# Designing an antibody Fv against a Bacillota carbohydrate-binding protein

The target is a carbohydrate-binding protein from Bacillota: MTDLPFAEGDYQHGPDSGIRVSPVPVTKGEELEIKYNGLLAQSGADAVFLHYGFGPGNWRGVREVPMRKTDDGQWTARVYADGSGRFSFCFRDSLYNWDNNSGKNWSYLIHGSDERQH

The starting Fv, with each chain numbered sequentially (H: marks heavy-chain residues, L: light-chain residues, and target residues have no prefix): VH: QVQLVQSGAEVKKPGASVKVSCKASGYTFTNYAINWMRQAPGQGLEWMGWIFPYDGLTKYADKFQGRVTFTLDTSISTAYMELSRLRSDDTAVYYCAREEYYRGGFGYWGQGTLVTVSS VL: DVVMTQSPLSLPVTLGQPASISCRSSQSLVNLNGNTMLHWYLQKPGQSPQLLIYKVSNRASGVPDRFSGSGSGTDFTLKISRVEAEDVGVYYCMQQFKYPLTFGQGTKLEIK

Predicted structure:
């Protein structure tokens, strides 16, 4: 088993697995809100971390941010789409349980703000 | 290469406080939790808690809740542990260690800081 | 708390002979991903602990292959196939499954 929490390949717009990203479509430079109520939240994690980077493929600029638990039991974080390609992410708790969407992770295409981008 | 360098030994009286520093180098400081452990003379290791340098999120072992505080100075990549209301049974070597979130465990340790509490 | 129990607490060995250290947890250490969060450390005399084995059986970087780990659930073993003088020190198992993180009592390995 590799040390990395994810497999090659991205998942765009999964079934409701307890995640939501807004706004969509994702635009480069915009602030994103990530909401999470998946495996780790359902398992009673006392801290959840958003693990994200810019794909496809091996993620560039990988970062982690702690998420804030809301009153309804969801976890939230705000980050900027300040890279190119795909905004790619998964979650972990403080004890290294991962929710990586069964190895697929989550990702959203980052749309440019340049007039020449799609 | 990853390195954690701690402040020097301290001698304190009961009731005082001690603040131990842990300066990190060789990696992106904000990406990894710093854990604190202690080891009383001739005894095993005891986990005290961690701090995540990105935003200062902390977890304290219940035994130390209310007496220990973890802080940061991210401008110099340094974590601090402050233990207050010291007692003689707080005499120990205090360690910082970097958490390995890909592999698990504590892959890098400071050299340790002896804190002696004596009346 | 998860109690980690090591045996033996003192382990005199002859140079070149095998050594085996046992660690038992009071509950399963298998996490949500099926990883078993049991780690081994060596503390050589006068030094900080160093990570030896992570997640039961994975050697940390730079650890000689004479060290191996095995086990499942609650029962774990660290083996040294041929003990060398540099292996002297105290061995600790640690669980990273549930807070508080807890260590075994330590096993002191000495050359006899």
């Amino acid at each position: 088993m590799t040390d990395l929490p994810f497999a090659e390949g991205d998942y765009q717009h999964g079934p409701d697995s307890g995640i939501r990203v807004s706004p969509v479509p994702v635009t480069k430079g915009e602030e994103l809100e990530i909401k999470y109520n998946g495996l780790l939240a359902q398992s009673g994690a006392d801290a959840v971390f958003l693990h994200y980077g810019f794909g496809p493929g091996n993620w560039r600029g990988v970062r982690e941010v702690p998420m804030r638990k809301t009153d309804d039991g969801q976890w939230t974080a705000r980050v900027y789409a300040d890279g190119s390609g795909r905004f790619s992410f998964c979650f972990r708790d403080s004890l290294y349980n991962w929710d990586n969407n069964s190895g697929k992770n989550w990702s959203y295409l980052i749309h440019g703000s340049d007039e020449r981008q799609h | 290469q990853v390195q954690l360098v701690q402040s020097g030994a301290e001698v304190k009286k009961p009731g005082a406080s001690v603040k131990v520093s842990c300066k990190a180098s060789g990696y992106t400081f904000t990406n990894y939790a710093i854990n604190w452990m202690r080891q009383a003379p001739g005894q095993g290791l005891e986990w005290m808690g961690w701090i995540f340098p990105y935003d200062g999120l902390t977890k304290y072992a219940d035994k130390f809740q209310g007496r220990v505080t973890f802080t940061l100075d991210t401008s110099i990549s340094t974590a601090y542990m402050e233990l207050s209301r010291l007692r003689s049974d707080d005499t120990a070597v205090y360690y910082c260690a970097r958490e390995e979130y890909y592999r698990g465990g504590f892959g890098y340790w400071g050299q340790g800081t002896l804190v002696t509490v004596s009346s | 708390d998860v109690v980690m129990t090591q045996s033996p607490l003192s382990l005199p060995v002859t140079l070149g002979q095998p050594a085996s250290i046992s660690c038992r947890s009071s509950q399963s250490l298998v996490n949500l991903n099926g990883n078993t969060m049991l780690h081994w450390y060596l503390q050589k005399p006068g030094q900080s602990p160093q990570l030896l084995i992570y997640k039961v059986s994975n050697r940390a970087s730079g650890v000689p292959d004479r060290f191996s780990g095995s086990g499942s659930g609650t029962d774990f073993t660290l083996k040294i196939s041929r003990v060398e003088a540099e292996d002297v020190g105290v061995y600790y198992c640690m669980q990273q499954f549930k807070y508080p993180l807890t260590f075994g009592q330590g096993t002191k390995l000495e050359i006899k």

Every structure and outcome here reflects how a prediction model sees the interface, and none is a laboratory measurement.

## Round 1

H:Y101 rests against H51 and E64, and H:Y102 against L4, P5 and H51. What happens when H:Y101V and H:Y102T shrink both CDR-H3 residues?

Result: The pair is predicted to be tolerated, and the parent sequence, the best design so far, stays unchanged. Valine meets E64 and Y96, threonine grazes M1, and L:N31 loses its hydrogen bond to N97. Neither ring appears essential here.

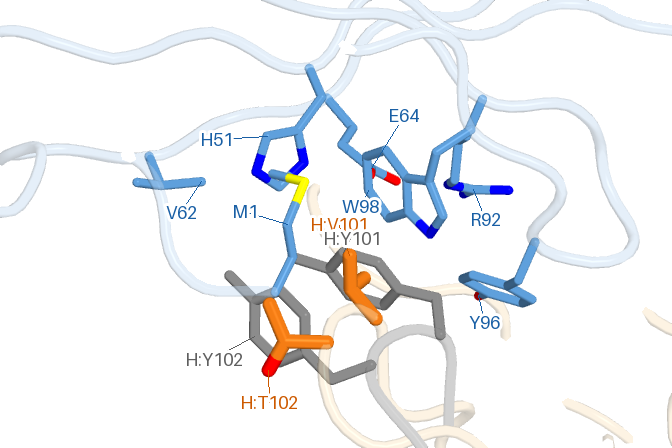
H:Y101V and H:Y102T near H51, E64 and Y96, with old side chains gray, new ones orange and target residues blue. Dashes in these pictures mark polar contacts in a single prediction; only those that persist from model to model count as bonds in the text.

## Round 2

H:Y54 in CDR-H2 contacts V65 and P66, while H:R103 in CDR-H3 forms a salt bridge with D3. How do H:Y54L and H:R103Y fare?

Result: The variant scores above the parent sequence and replaces it. Leucine keeps the V65 contact, while tyrosine only brushes M1 and Y96. The salt bridge seems dispensable, but the contacts do not explain the gain.

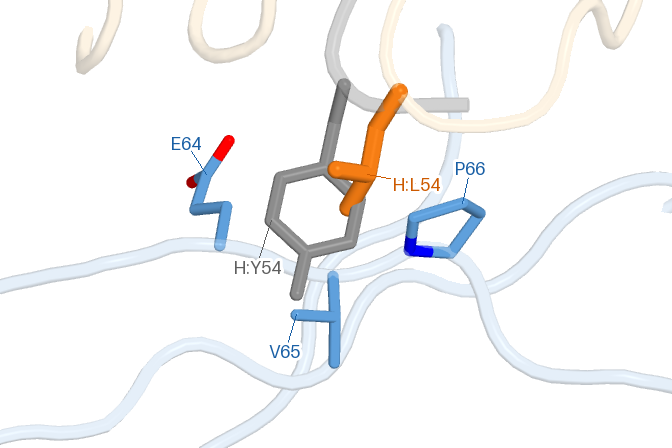
H:Y54L beside E64, V65 and P66.

## Round 3

H:W50 in CDR-H2 lies against S94, and H:Y102 against M1 and H51. What follows from H:W50H with H:Y102F?

Result: They are predicted to be very damaging and are dropped. Histidine has no lasting target contact, while phenylalanine meets H51 and V62. The smaller ring at H:50 may fall short of the target, though neither substitution is tested alone.

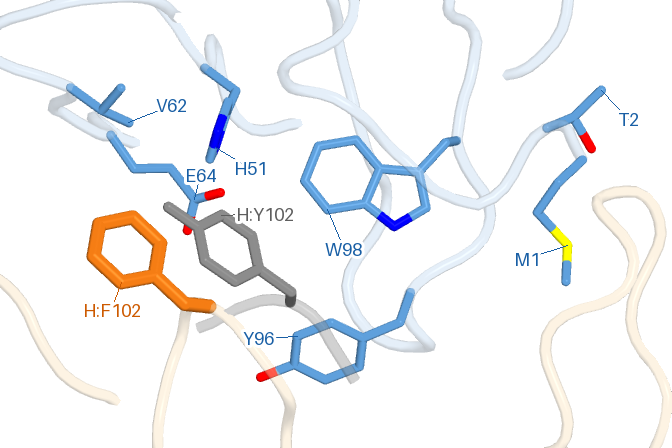
H:Y102F with M1, H51 and V62.

## Round 4

In CDR-H3, H:E99 touches and hydrogen-bonds to Y96, and H:Y102 contacts M1 and H51. What do H:E99L and H:Y102L do?

Result: This design scores far below the parent sequence. Both leucines merely skim the target around Y96. Leucine's side chain cannot accept a hydrogen bond as glutamate's does, which plausibly contributes to the loss.

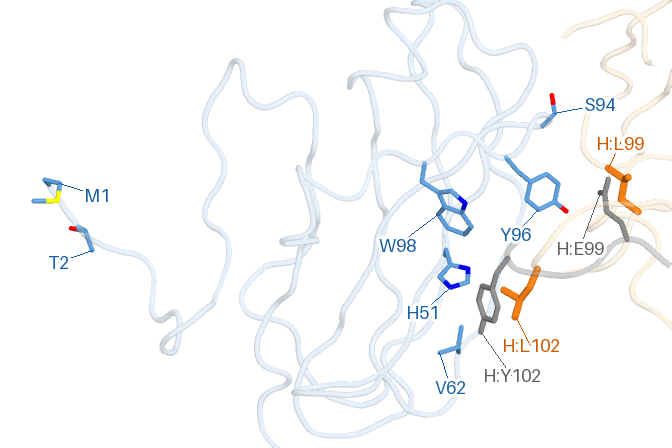
H:E99L and H:Y102L near H51, S94, Y96 and W98.

## Round 5

L:L32 in CDR-L1 sits against N97 and hydrogen-bonds to it through its own backbone. What is the effect of L:L32H?

Result: It is predicted to be damaging and is not kept. Histidine makes only faint contact with N97, and L:Y99 loses its bond to the S94 backbone. Leucine's nonpolar shape may seat the loop better than a polar ring does.

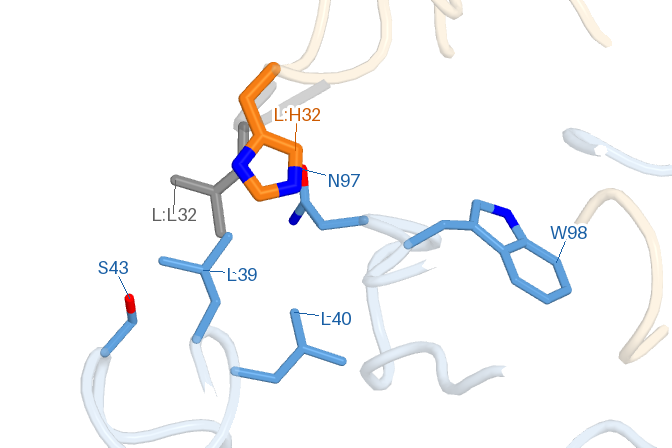
L:L32H beside L39, L40 and N97.

## Round 6

Next door, L:N31 hydrogen-bonds to the Y96 backbone and contacts N97. How does L:N31F compare?

Result: It scores far below the parent sequence. Phenylalanine reaches L39, L40, S43 and N97, and new hydrogen bonds form elsewhere, but L:L32 loses N97 and H:F52 loses P66. The bulky ring probably displaces a precise polar fit that extra contacts cannot make up for.

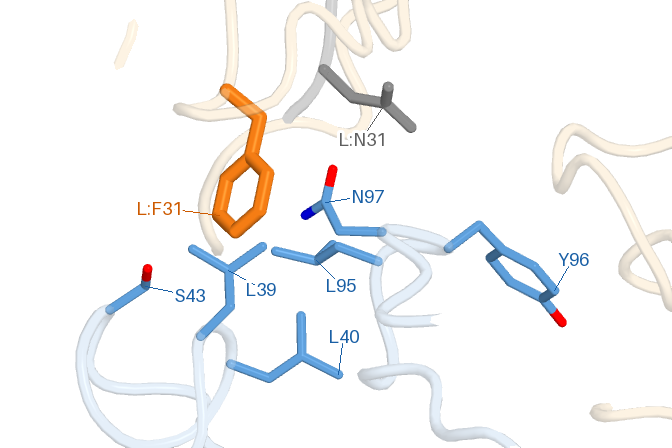
L:N31F among L39, L40, S43, Y96 and N97.

## Round 7

L:N33 in CDR-L1 touches N97 and W98 and bonds to the W98 backbone. L:Y99 in CDR-L3 hydrogen-bonds to S94 and leans on L95. What comes of L:N33Y with L:Y99Q?

Result: The combination is predicted to be severely damaging and is discarded. The model cannot place the Fv reliably, so contacts offer no explanation.

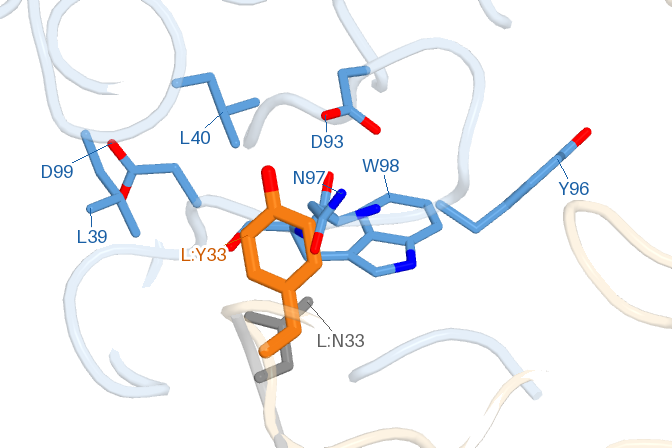
L:N33Y near N97 and W98, with the variant overlaid on the earlier design's pose.

## Round 8

H:F52 in CDR-H2 lies against F49 and P66, and L:L32 engages N97. What if H:F52D accompanies L:L32H?

Result: The variant scores far below the parent sequence, with no dependable binding orientation. L:L32H alone costs less, so aspartate probably adds harm by bringing a charge to a nonpolar patch.

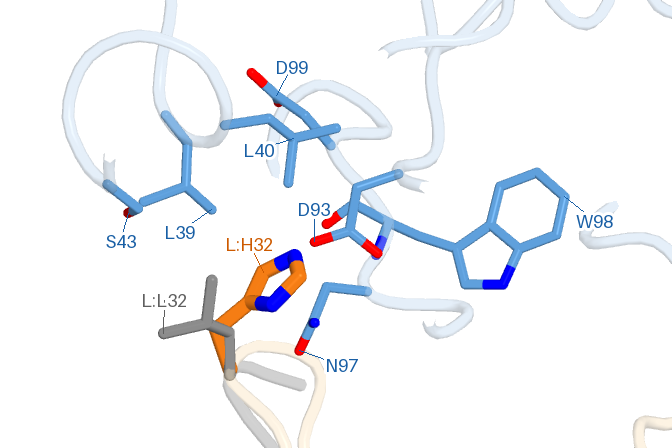
L:L32H near L39 and N97, with the variant overlaid on the earlier design's pose.

## Round 9

H:D55 in CDR-H2 touches P66. How does the design respond to H:D55Y?

Result: The substitution is predicted to be advantageous and joins the parent sequence. Tyrosine covers V65 as well as P66, and its ring likely suits these nonpolar residues better than a short, charged side chain.

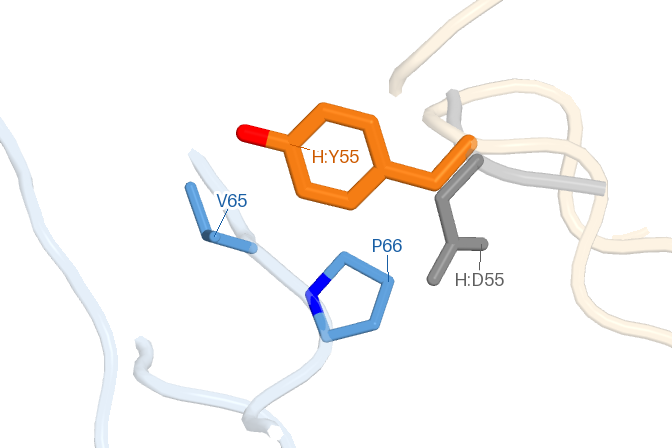
H:D55Y beside V65 and P66.

## Round 10

H:K59 in CDR-H2 forms a salt bridge with D46, while L:M37 in CDR-L1 grazes L95 and Y96. Where do H:K59L and L:M37G lead?

Result: Together they score below the parent sequence. Neither new residue holds a target contact, and CDR-H3 loses contacts with H51, E64 and Y96. The missing charge pair, glycine's flexibility or both could be responsible.

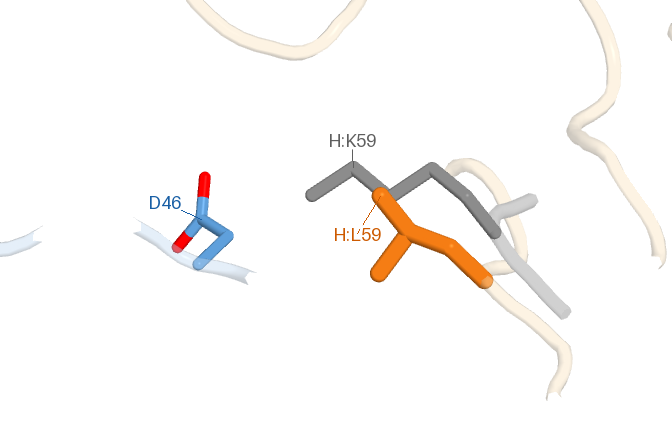
H:K59L with D46.

## Round 11

H:W50 and L:Y99 both contact S94, and the tyrosine also hydrogen-bonds to it and touches L95. What happens with H:W50I and L:Y99W?

Result: The pair is predicted to be highly damaging and is set aside. Isoleucine makes no stable contact. The new tryptophan meets D46, S94 and L95 without the hydrogen bonds, and the H:K59 salt bridge disappears. As in round 3, a disturbed fit around S94 is a plausible cause.

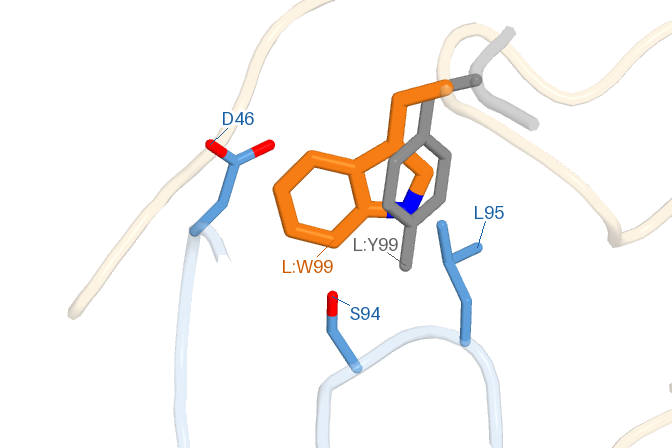
L:Y99W beside D46, S94 and L95.

## Round 12

H:Y101 contacts H51, V62 and E64, and L:N31 hydrogen-bonds to N97 and the Y96 backbone. How do H:Y101L and L:N31H perform?

Result: They score below the parent sequence. Leucine touches the target only lightly, histidine rests on N97 without asparagine's bonds, and L:L32 lets go of N97. The weakened CDR-L1 network may explain the decline.

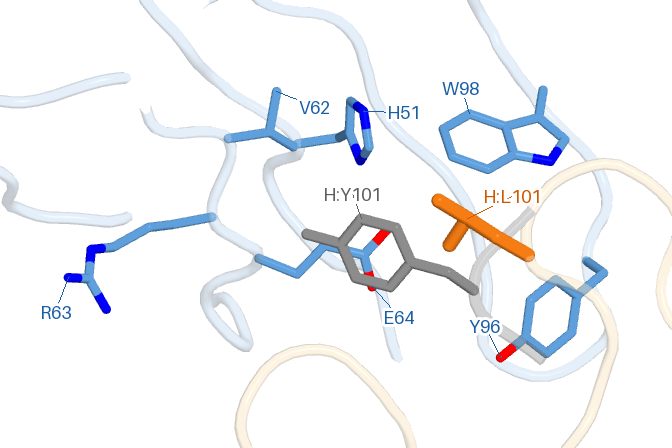
H:Y101L near H51, V62, E64 and Y96.

## Round 13

What does L:N31H do alone, replacing the same asparagine that bonds to N97 and the Y96 backbone?

Result: It scores far below the parent sequence. Histidine again touches N97 without those bonds, and L:L32 loses its backbone bond. Like round 6, this suggests that the site needs a small amide. The milder loss in round 12 implies that H:Y101L softens the damage.

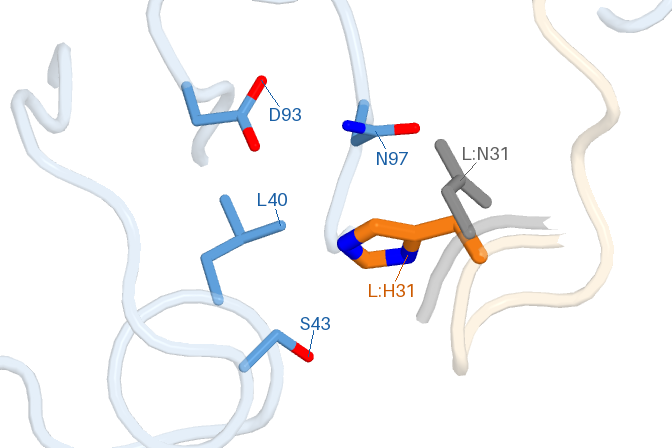
L:N31H near L40, S43 and N97, with the old binder overlaid on the new pose.

## Round 14

L:N33 contacts N97 and W98 and bonds to the W98 backbone. What changes with L:N33L?

Result: Leucine is predicted to be tolerated, but is not carried forward. It lies against L39 and N97, while H:N31 gains backbone contacts at V62 and E64 and CDR-H3 loses contacts. These gains and losses may roughly cancel.

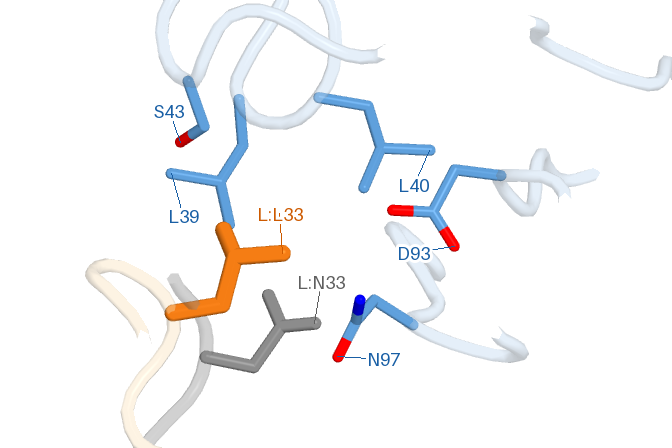
L:N33L near L39 and N97, with the old binder overlaid on the new pose.

## Round 15

H:F52 rests on F49 and P66, and H:Y101 on H51, V62 and E64. What is the outcome of H:F52L with H:Y101L?

Result: The pair is predicted to be advantageous and enters the parent sequence. H:L52 keeps F49 and P66, while H:L101 has no persistent contact. H:N31 gains P66, H:W50 gains A47 and H:Y55 gains M67, although some light-chain hydrogen bonds go. The smaller side chains may let the heavy chain settle differently.

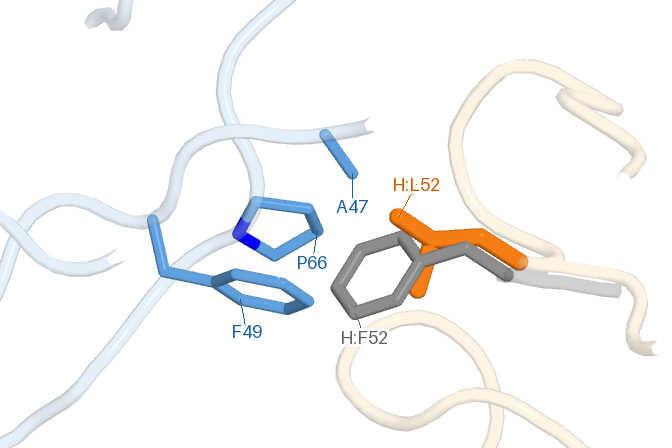
H:F52L near A47, F49 and P66, with the old binder overlaid on the new pose.

## Round 16

In CDR-H2, H:Y55 now contacts M67 and R68, and H:L57 contacts A47. How do H:Y55D and H:L57R fare?

Result: The variant scores level with the parent sequence, which stays. Aspartate grazes R68, arginine lies against W75, and H:L54 picks up M67 and R68, perhaps standing in for the tyrosine.

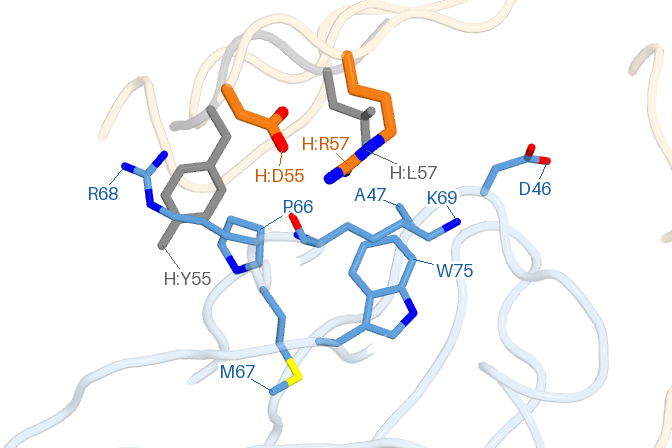
H:Y55D and H:L57R near A47, M67, R68 and W75.

## Round 17

H:A33 in CDR-H1 has no regular target partner, while H:Y55 touches M67 and R68. What about H:A33N with H:Y55D?

Result: This pair is predicted to be tolerated and is not adopted. Asparagine brushes F49 and S94, and aspartate brushes R68. H:L54 again gains R68, so the tyrosine may matter less here than in round 9.

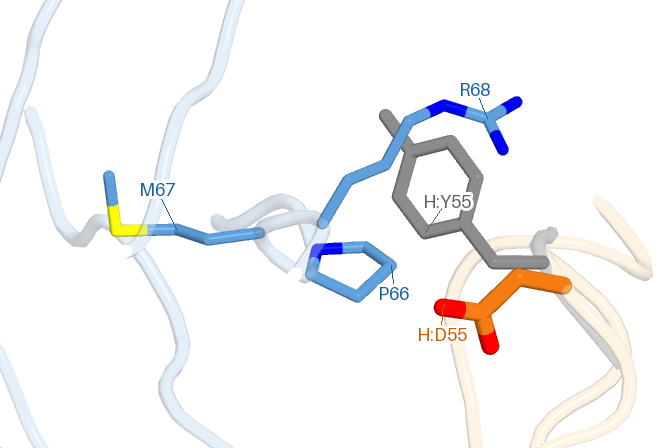
H:Y55D beside P66, M67 and R68.

## Which design comes out best?

The round 15 design carries H:F52L, H:Y54L, H:D55Y, H:Y101L and H:R103Y. It scores far above the start, and its interface is predicted with confidence.

Its sequence: VH: QVQLVQSGAEVKKPGASVKVSCKASGYTFTNYAINWMRQAPGQGLEWMGWILPLYGLTKYADKFQGRVTFTLDTSISTAYMELSRLRSDDTAVYYCAREELYYGGFGYWGQGTLVTVSS VL: DVVMTQSPLSLPVTLGQPASISCRSSQSLVNLNGNTMLHWYLQKPGQSPQLLIYKVSNRASGVPDRFSGSGSGTDFTLKISRVEAEDVGVYYCMQQFKYPLTFGQGTKLEIK

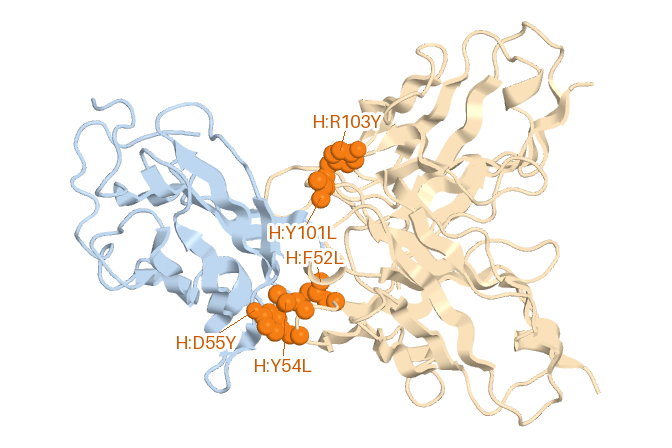
The final complex, with the target pale blue, the binder pale orange and side chains that differ from the start as orange spheres.

## What does this target want from a binder?

The predictions favor a precise polar fit along S94 to W98. The clearest preferences, from single substitutions, are for asparagine at L:31, bonding to the Y96 backbone, and leucine over histidine at L:32, beside N97. Paired substitutions suggest keeping H:E99 for Y96, L:Y99 for S94, H:K59 for D46 and the large ring of H:W50.

Around F49 and P66, they favor nonpolar surface from CDR-H2, with leucines at H:52 and H:54 in the best design. Tyrosine at H:55 helps when introduced, though later pairs do without it. H:101 accepts smaller nonpolar residues, and L:33 accepts leucine.

The changes to avoid are rings at L:31, a negative charge at H:52 and, more tentatively, substitutions that remove the hydrogen-bonding partners of S94 and Y96.